Client: What is the starting design, and how does it sit on its target?

Consultant: It is a nanobody designed against proteasome assembly chaperone 3 from Nitrososphaeria, or possibly one domain of that protein.

Target sequence: MLIEKEFTVASRSFRLRLLKYANGCVLSLSEGSEDRLAGLHLTLKQEKNLTSTTIIPDRYGEVLLEILGQILANHISGILITTLYLRSTLSSEEVSQILNNLNSILSGPTKS

Starting nanobody: QVQLVESGGGLVQAGGSLRLSCAASGYIDSIFFVGWYRQAPGKERELVAGIMIGTGSRYYADSVKGRFTISRDNAKNTVYLQMNSLKPEDTAVYYCAALVYLGEFDNYWGQGTQVTVSS

Computed backbone of the complex, before any changes:
């Protein structure tokens, strides 16, 4: 199952894609009109155990990449793959708004 | 609500050390990430160091790696920034900020503490 959301934060355009599997998911966040891969992070969630590692670091989104994995692990168990592409650094306010958009696709439409 | 209070700033000679403290109160169990940001005159605010509350993972900007160490004391709900080998270019106002989830993600900021490094 694929869920997509396009949104704008501070005049910057983003696209979230969540591809769900029986045993995990792949989440991507891309800035701009072209889907690109850059940072790559793995989170393993089994019951209450959480293990994670960054496979490909990203100078612009290092903190966000790990936060995305932690939020996914609150909703989805298994193998959680996160990737992102950013054109530049994010302010703390941009991070919070990106996370609110992710939360809306993880929590469903009844709260938004 | 989350309130953050920084302390520990001051004037120090190049090569010296300071330890900043960020004491948190309020809905502290809802904090995901705590970061130390700095803003020098005429420059944008930048993330210097951070800690993920859930995993304990730590982040450092390249300009401070090996010199600064972030840590936390859960009993006191306090995050520290140990700043060693300080340089004049570290001169800035340092802010503590927390990424918090209380129905939505939002940021809470301290008032800032001045760090001045003389040559």
């Amino acid at each position: 199952m694929l869920i997509e959301k396009e949104f704008t934060v501070a005049s910057r355009s983003f696209r979230l894609r969540l591809l769900k599997y029986a045993n995990g998911c792949v989440l991507s966040l891309s800035e701009g009109s072209e889907d690109r891969l850059a940072g790559l992070h793995l989170t393993l969630k089994q019951e209450k155990n959480l293990t994670s590692t960054t496979i490909i670091p990203d100078r612009y989104g290092e903190v966000l990449l790990e936060i995305l994995g932690q939020i996914l692990a609150n909703h989805i168990s298994g193998i959680l793959i996160t990737t992102l592409y950013l054109r530049s650094t994010l302010s703390s306010e941009e991070v919070s708004q990106i996370l609110n958009n992710l939360n809306s696709i993880l929590s469903g439409p009844t709260k938004s | 609500q989350v309130q953050l209070v920084e302390s520990g700033g001051g004037l120090v000679q190049a090569g010296g050390s300071l330890r900043l403290s960020c004491a948190a109160s309020g809905y502290i169990d809802s904090i995901f990430f705590v970061g130390w940001y700095r803003q020098a005159p005429g420059k944008e605010r930048e993330l210097v160091a951070g800690i993920m509350i859930g995993t304990g993972s730590r982040y450092y900007a390249d300009s401070v790696k090996g010199r600064f160490t972030i840590s936390r004391d859960n009993a006191k709900n306090t995050v520290y920034l140990q700043m060693n080998s300080l340089k004049p270019e570290d001169t800035a106002v340092y802010y503590c900020a927390a990424l918090v989830y209380l129905g939505e993600f939002d940021n809470y900021w301290g008032q800032g503490t001045q760090v001045t490094v003389s040559s």

The structures here are computer models, and every effect on binding is predicted from them rather than measured. Numbering runs sequentially along each chain and follows no antibody scheme.

The binder lies across target helices. In CDR1, F32 rests on target I71 and F33 on target V63. In CDR2, M52 covers target E66, I67 and Q70, T55 and S57 hydrogen-bond to E66, and Y59 lies against target E62 and V63.

In CDR3, binder L99 meets target I67, S96 and L99. F105 nestles among target I71, S96, L99 and N100, with a backbone hydrogen bond to N100. Y101 hydrogen-bonds to target N103, N107 to target S96 and the backbone of S92, and framework W109 to target E93.

Each step changes the reference, meaning the best design so far.

Client: Following F32V+Y101E+F105L, how does the binder compare with the reference?

Consultant: It is predicted to bind far worse. The model finds no reliable placement, so there are no new contacts to read. The changes remove three aromatic rings, which lay against target I71, N103 and the patch around target L99. Lost packing is a plausible cause, but no single change can be blamed.

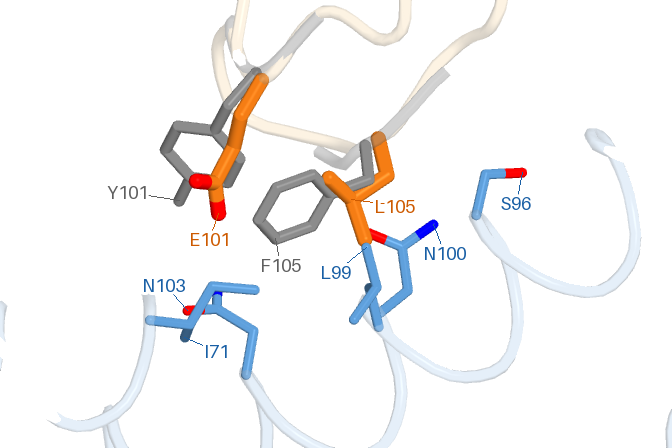
Binder changes F105L and Y101E, laid onto the earlier pose near target I71, L99, N100 and N103, with old side chains gray, new ones orange and target residues blue. These views use one predicted model apiece and draw its polar contacts as dashes; a bond that most other predictions lack is treated as absent in the text.

Client: Is there any binding benefit from D106P?

Consultant: None, it is predicted to be a large liability. Aspartate and proline both only graze target S96, but the neighbours rearrange. Binder N107 loses its hydrogen bond to S96, F105 trades packing on S96 for a backbone hydrogen bond, and F32 picks up target I67 and L99. Proline restricts the backbone, so it may distort the loop right beside F105.

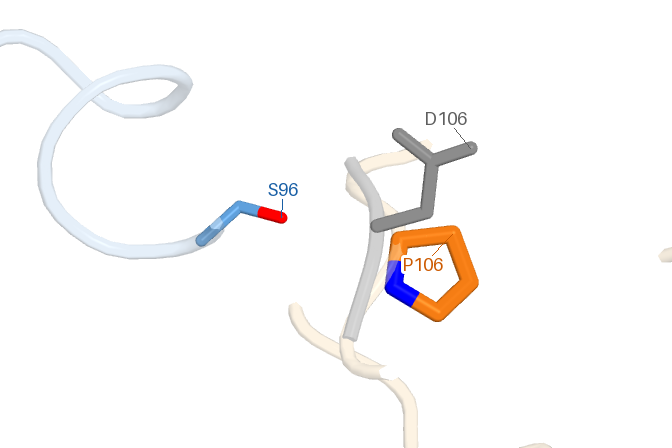
Binder change D106P beside target S96.

Client: Does G54F+E104Y reduce the binder's affinity?

Consultant: No, predicted affinity stays about the same, so the reference stands. F54 rests on target Q70, which glycine hardly reached, and binder F32 also gains contact with Q70. Position 104 only brushes target N100 before and after. Both sites seem to be at the rim, where there is room for a ring but little reward.

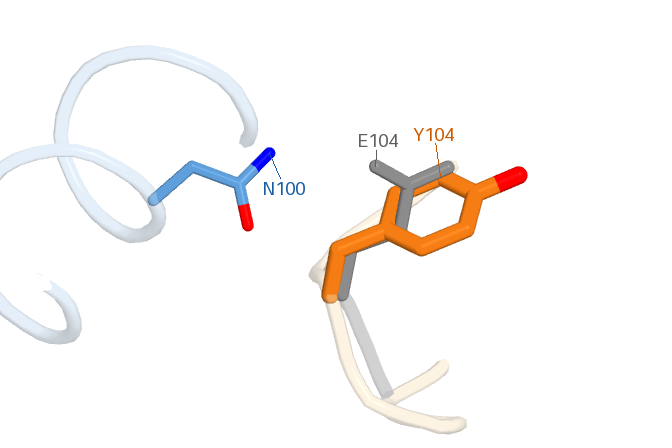
Binder change E104Y beside target N100.

Client: What should F33Y+M52Y+S57V do to complex formation?

Consultant: Complex formation is predicted to be disfavoured. Y33 keeps target V63 and adds I67. Y52 hydrogen-bonds to the backbone of target E62 and V63 but leaves Q70, while binder T55 gains contacts with target L50 and Q70. V57 touches target E66 but cannot hydrogen-bond as serine did. Leaving that carboxylate with a greasy neighbour may outweigh the gains, though the changes are not separated.

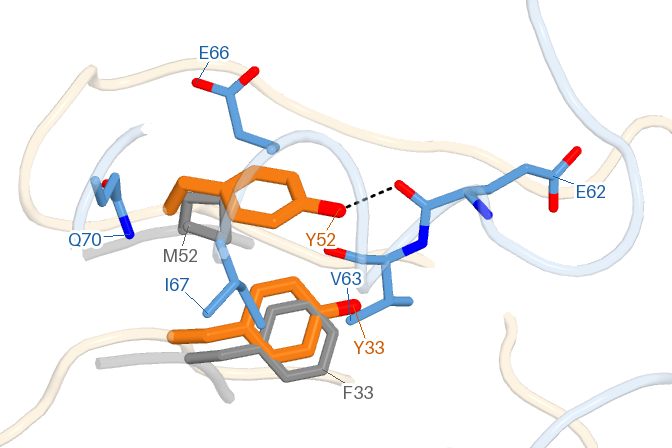
Binder changes M52Y and F33Y with target E62, V63, E66, I67 and Q70.

Client: Does Y59W+F105P make this a better binder?

Consultant: No, a much worse one by prediction, with no dependable pose. Tryptophan puts a larger ring where Y59 lay on target E62 and V63. Proline removes both the ring at 105 and that residue's backbone NH. Either change could be responsible.

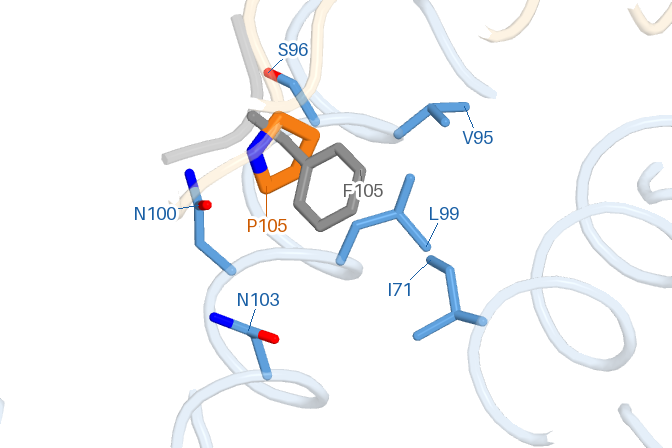
Binder change F105P, laid onto the earlier pose among target I71, S96, L99 and N100.

Client: How does F105A compare with the reference?

Consultant: Predicted binding is far weaker, and the model cannot settle on a complex. This isolates position 105. Alanine can still make backbone hydrogen bonds, but its methyl group cannot span target I71, S96, L99 and N100. I infer that the phenyl ring anchors the interface.

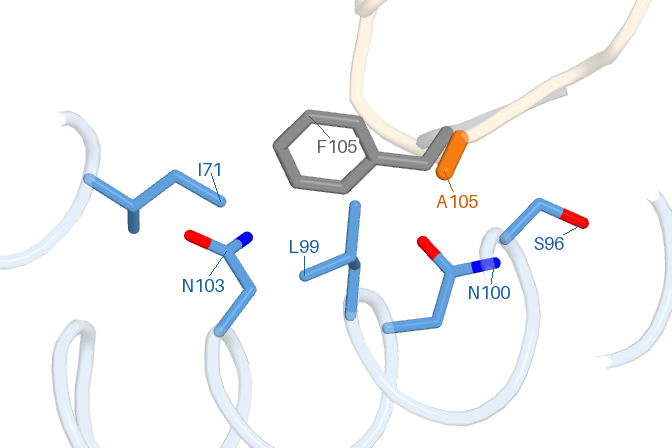
Binder change F105A, laid onto the earlier pose near target I71, L99 and N100.

Client: Does G54L bring any benefit?

Consultant: No benefit and no harm are predicted, so it is not kept. Leucine reaches target L50 and Q70, binder F33 gains target I67, and M52 gains target V63. However, binder T55 loses its hydrogen bond to target E66. The extra packing and the lost bond may cancel out.

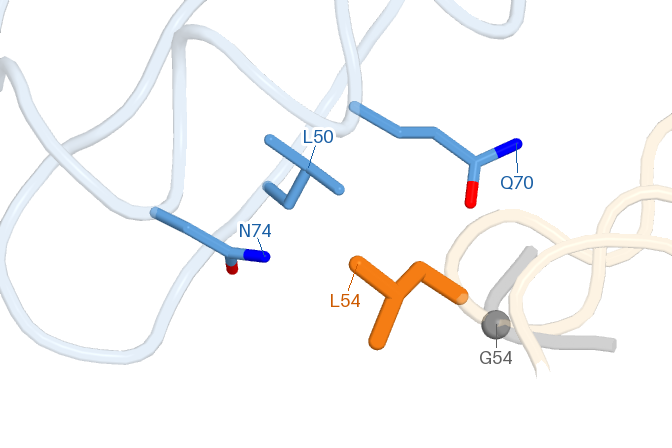
Binder change G54L with target L50, Q70 and N74.

Client: Does F105I lower affinity?

Consultant: Yes, predicted affinity falls sharply, and no convincing pose emerges. Isoleucine is hydrophobic, but it is shorter than phenylalanine and branches next to the backbone. The site between target I71 and L99 seems to need the reach and flat shape of the ring as well as its greasiness.

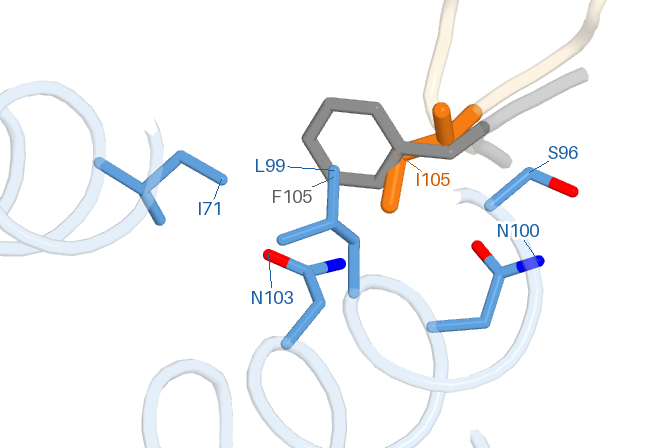
Binder change F105I, laid onto the earlier pose near target I71, L99 and N100.

Client: What is the outlook for the complex with Y59P+F105G?

Consultant: It is predicted to be strongly disfavoured, with no trustworthy placement. Glycine leaves nothing to fill the site at 105, which could be enough given the alanine result. Proline also removes the ring lying on target E62 and V63, but its share is unknown.

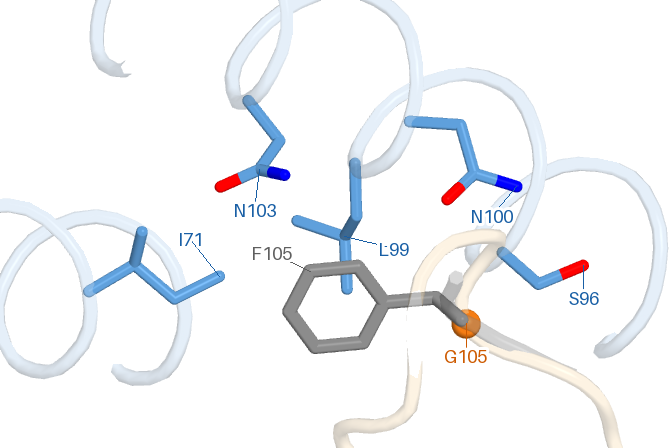
Binder change F105G, laid onto the earlier pose near target I71, L99 and N100.

Client: Is the binder better with F32G+G54Y+T55I?

Consultant: No, it is predicted to be far worse, and its position is uncertain. G32 gives up the ring on target I71, and I55 lacks the hydroxyl that bonded to target E66. Since phenylalanine and leucine are tolerated at 54, I suspect those two losses more than the new tyrosine.

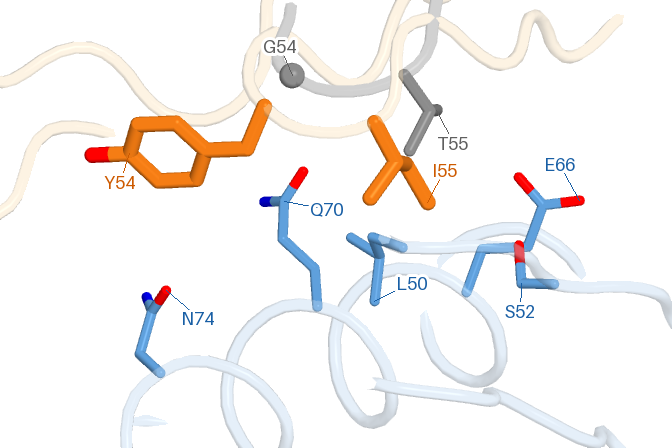
Binder changes T55I and G54Y with target L50, S52, E66, Q70 and N74.

Client: Following F32W, how does binding compare?

Consultant: It is predicted to bind better, and this becomes the reference. Tryptophan keeps target I71 and extends onto Q70, so the broader ring probably covers more of that helix. The gain comes despite three losses: binder L99 leaves target I67, Y101 drops its hydrogen bond to target N103, and F105 no longer packs against target N100.

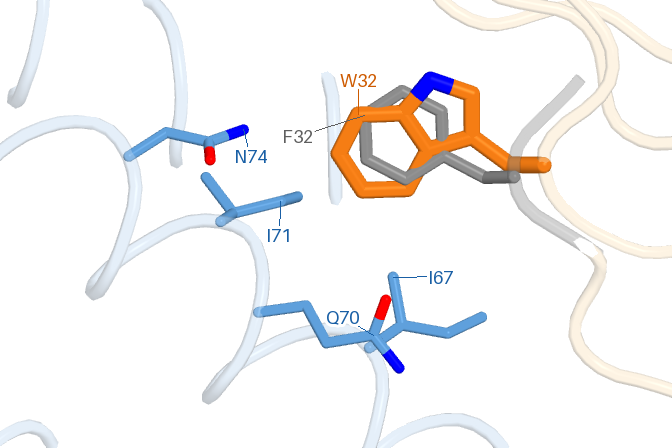
Binder change F32W with target I67, Q70, I71 and N74.

Client: Any benefit from E104R+D106A?

Consultant: Yes, a predicted benefit, and both changes join W32 in the reference. The contacts don't explain it, as 104 still only skims target N100, and 106 target S96. The pair removes two negative charges and adds a positive one, which might suit a surface carrying target E62, E66 and E93. Neither change can be credited alone.

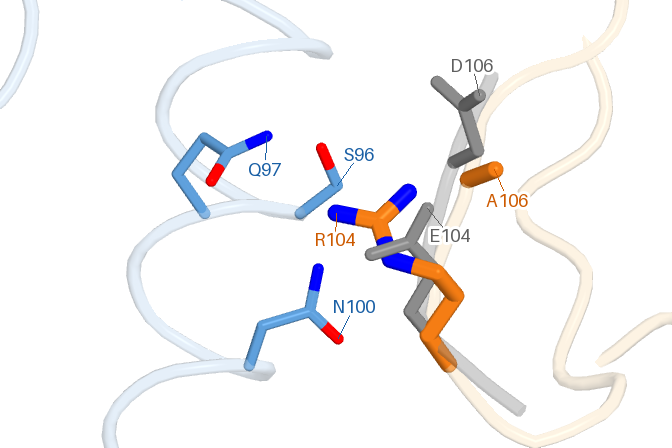
Binder changes E104R and D106A near target S96, Q97 and N100.

Client: Does G54L+S57R+N107F reduce affinity?

Consultant: No, it raises predicted affinity, and all three are carried forward. R57 replaces serine's hydrogen bond to target E66 with a salt bridge and packing. It is also long enough to hydrogen-bond to the side chain and backbone of target S52, on a strand.

F107 gives up asparagine's hydrogen bonds to lie on target S92 and V95, and L54 settles on target Q70. Binder L99 regains target I67 and W109 meets target S92, while binder L99 and F105 leave target S96. G54L alone was neutral in the starting design, so R57 and F107 are the likelier contributors.

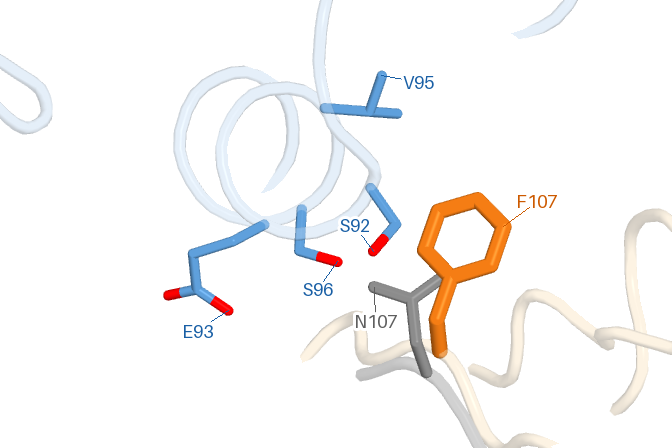
Binder change N107F with target S92, E93, V95 and S96.

Client: How should M52Q+F107P affect complex formation?

Consultant: The prediction is strongly unfavourable, and the binder shifts on the target. Q52 hydrogen-bonds to target Q70 but abandons E66 and I67. P107 loses target S92 and V95 and only grazes S96, and binder R57 loses its bond to the backbone of target S52. One new hydrogen bond apparently cannot replace nonpolar packing at two sites, and proline may also strain the loop.

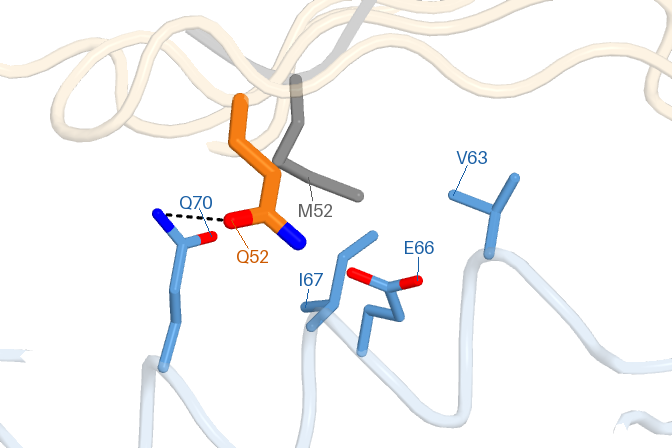
Binder change M52Q with target V63, E66, I67 and Q70.

Client: Does W32I+M52W improve the binder?

Consultant: No, predicted binding is much worse. I32 loses target I71 and scarcely reaches Q70. W52 covers target V63, E66 and I67 but leaves Q70, as does binder L54, and binder Y59 loses a hydrogen bond it has acquired to E66. Binder Y101 and F105 recover contacts with target N103 and N100. Uncovering Q70 and I71 probably costs more, though both changes may play a part.

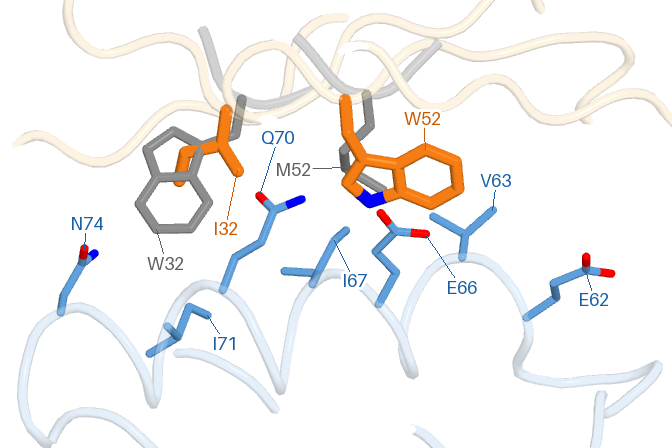
Binder changes M52W and W32I with target V63, E66, I67, Q70 and I71.

Client: And how does R104Y compare with the reference?

Consultant: It is predicted to bind comparably, so arginine stays. R104 by now rests against target N100, which tyrosine only brushes. Binder Y101 regains its bond to target N103, while M52 loses target Q70. A positive charge at 104 therefore seems unnecessary.

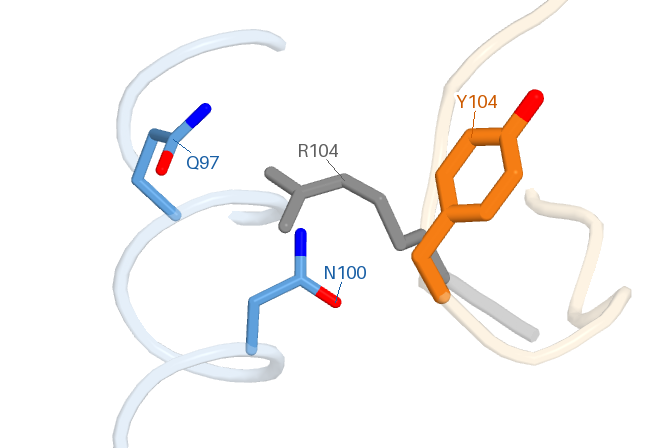
Binder change R104Y near target Q97 and N100.

Client: Which design comes out best overall?

Consultant: The one carrying F32W+G54L+S57R+E104R+D106A+N107F. It is predicted to bind far better than the start, with a confidently modelled interface.

Final nanobody: QVQLVESGGGLVQAGGSLRLSCAASGYIDSIWFVGWYRQAPGKERELVAGIMILTGRRYYADSVKGRFTISRDNAKNTVYLQMNSLKPEDTAVYYCAALVYLGRFAFYWGQGTQVTVSS

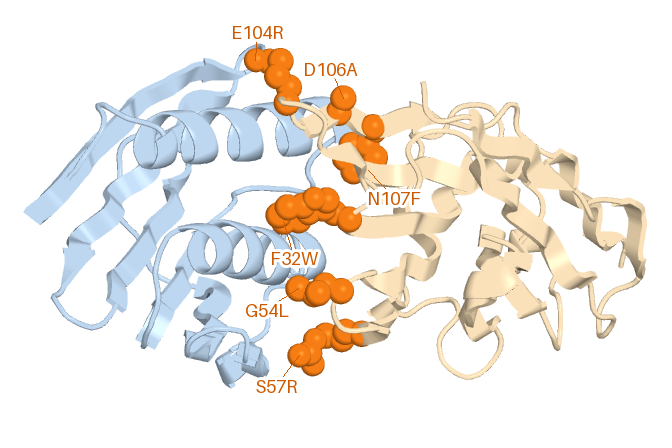
The whole final complex, with the target pale blue, the binder pale orange and side chains that differ from the start as orange spheres.

Client: So what does this target want from a binder?

Consultant: The predictions favour aromatic rings over the hydrophobic patch on its helices. Binder F105 against target I71 and L99 is the clearest requirement, and tryptophan beats phenylalanine at binder 32, across target Q70 and I71. Binder F33, M52 and L99 cover target V63 and I67, and F107 extends the packing to target V95.

Target E66 appears to want polar partners, supplied by binder T55, Y59 and especially R57, which also reaches target S52. Binder 54 and 104 accept varied side chains, and removing the acids at 104 and 106 together is favoured.

The predictions argue against shrinking F105 or placing proline at 106. With less certainty, because those changes came in combinations, they also discourage small or aliphatic residues at 32, replacing M52 or Y59, proline at 107, and nonpolar replacements for the binder residues that hydrogen-bond to target E66.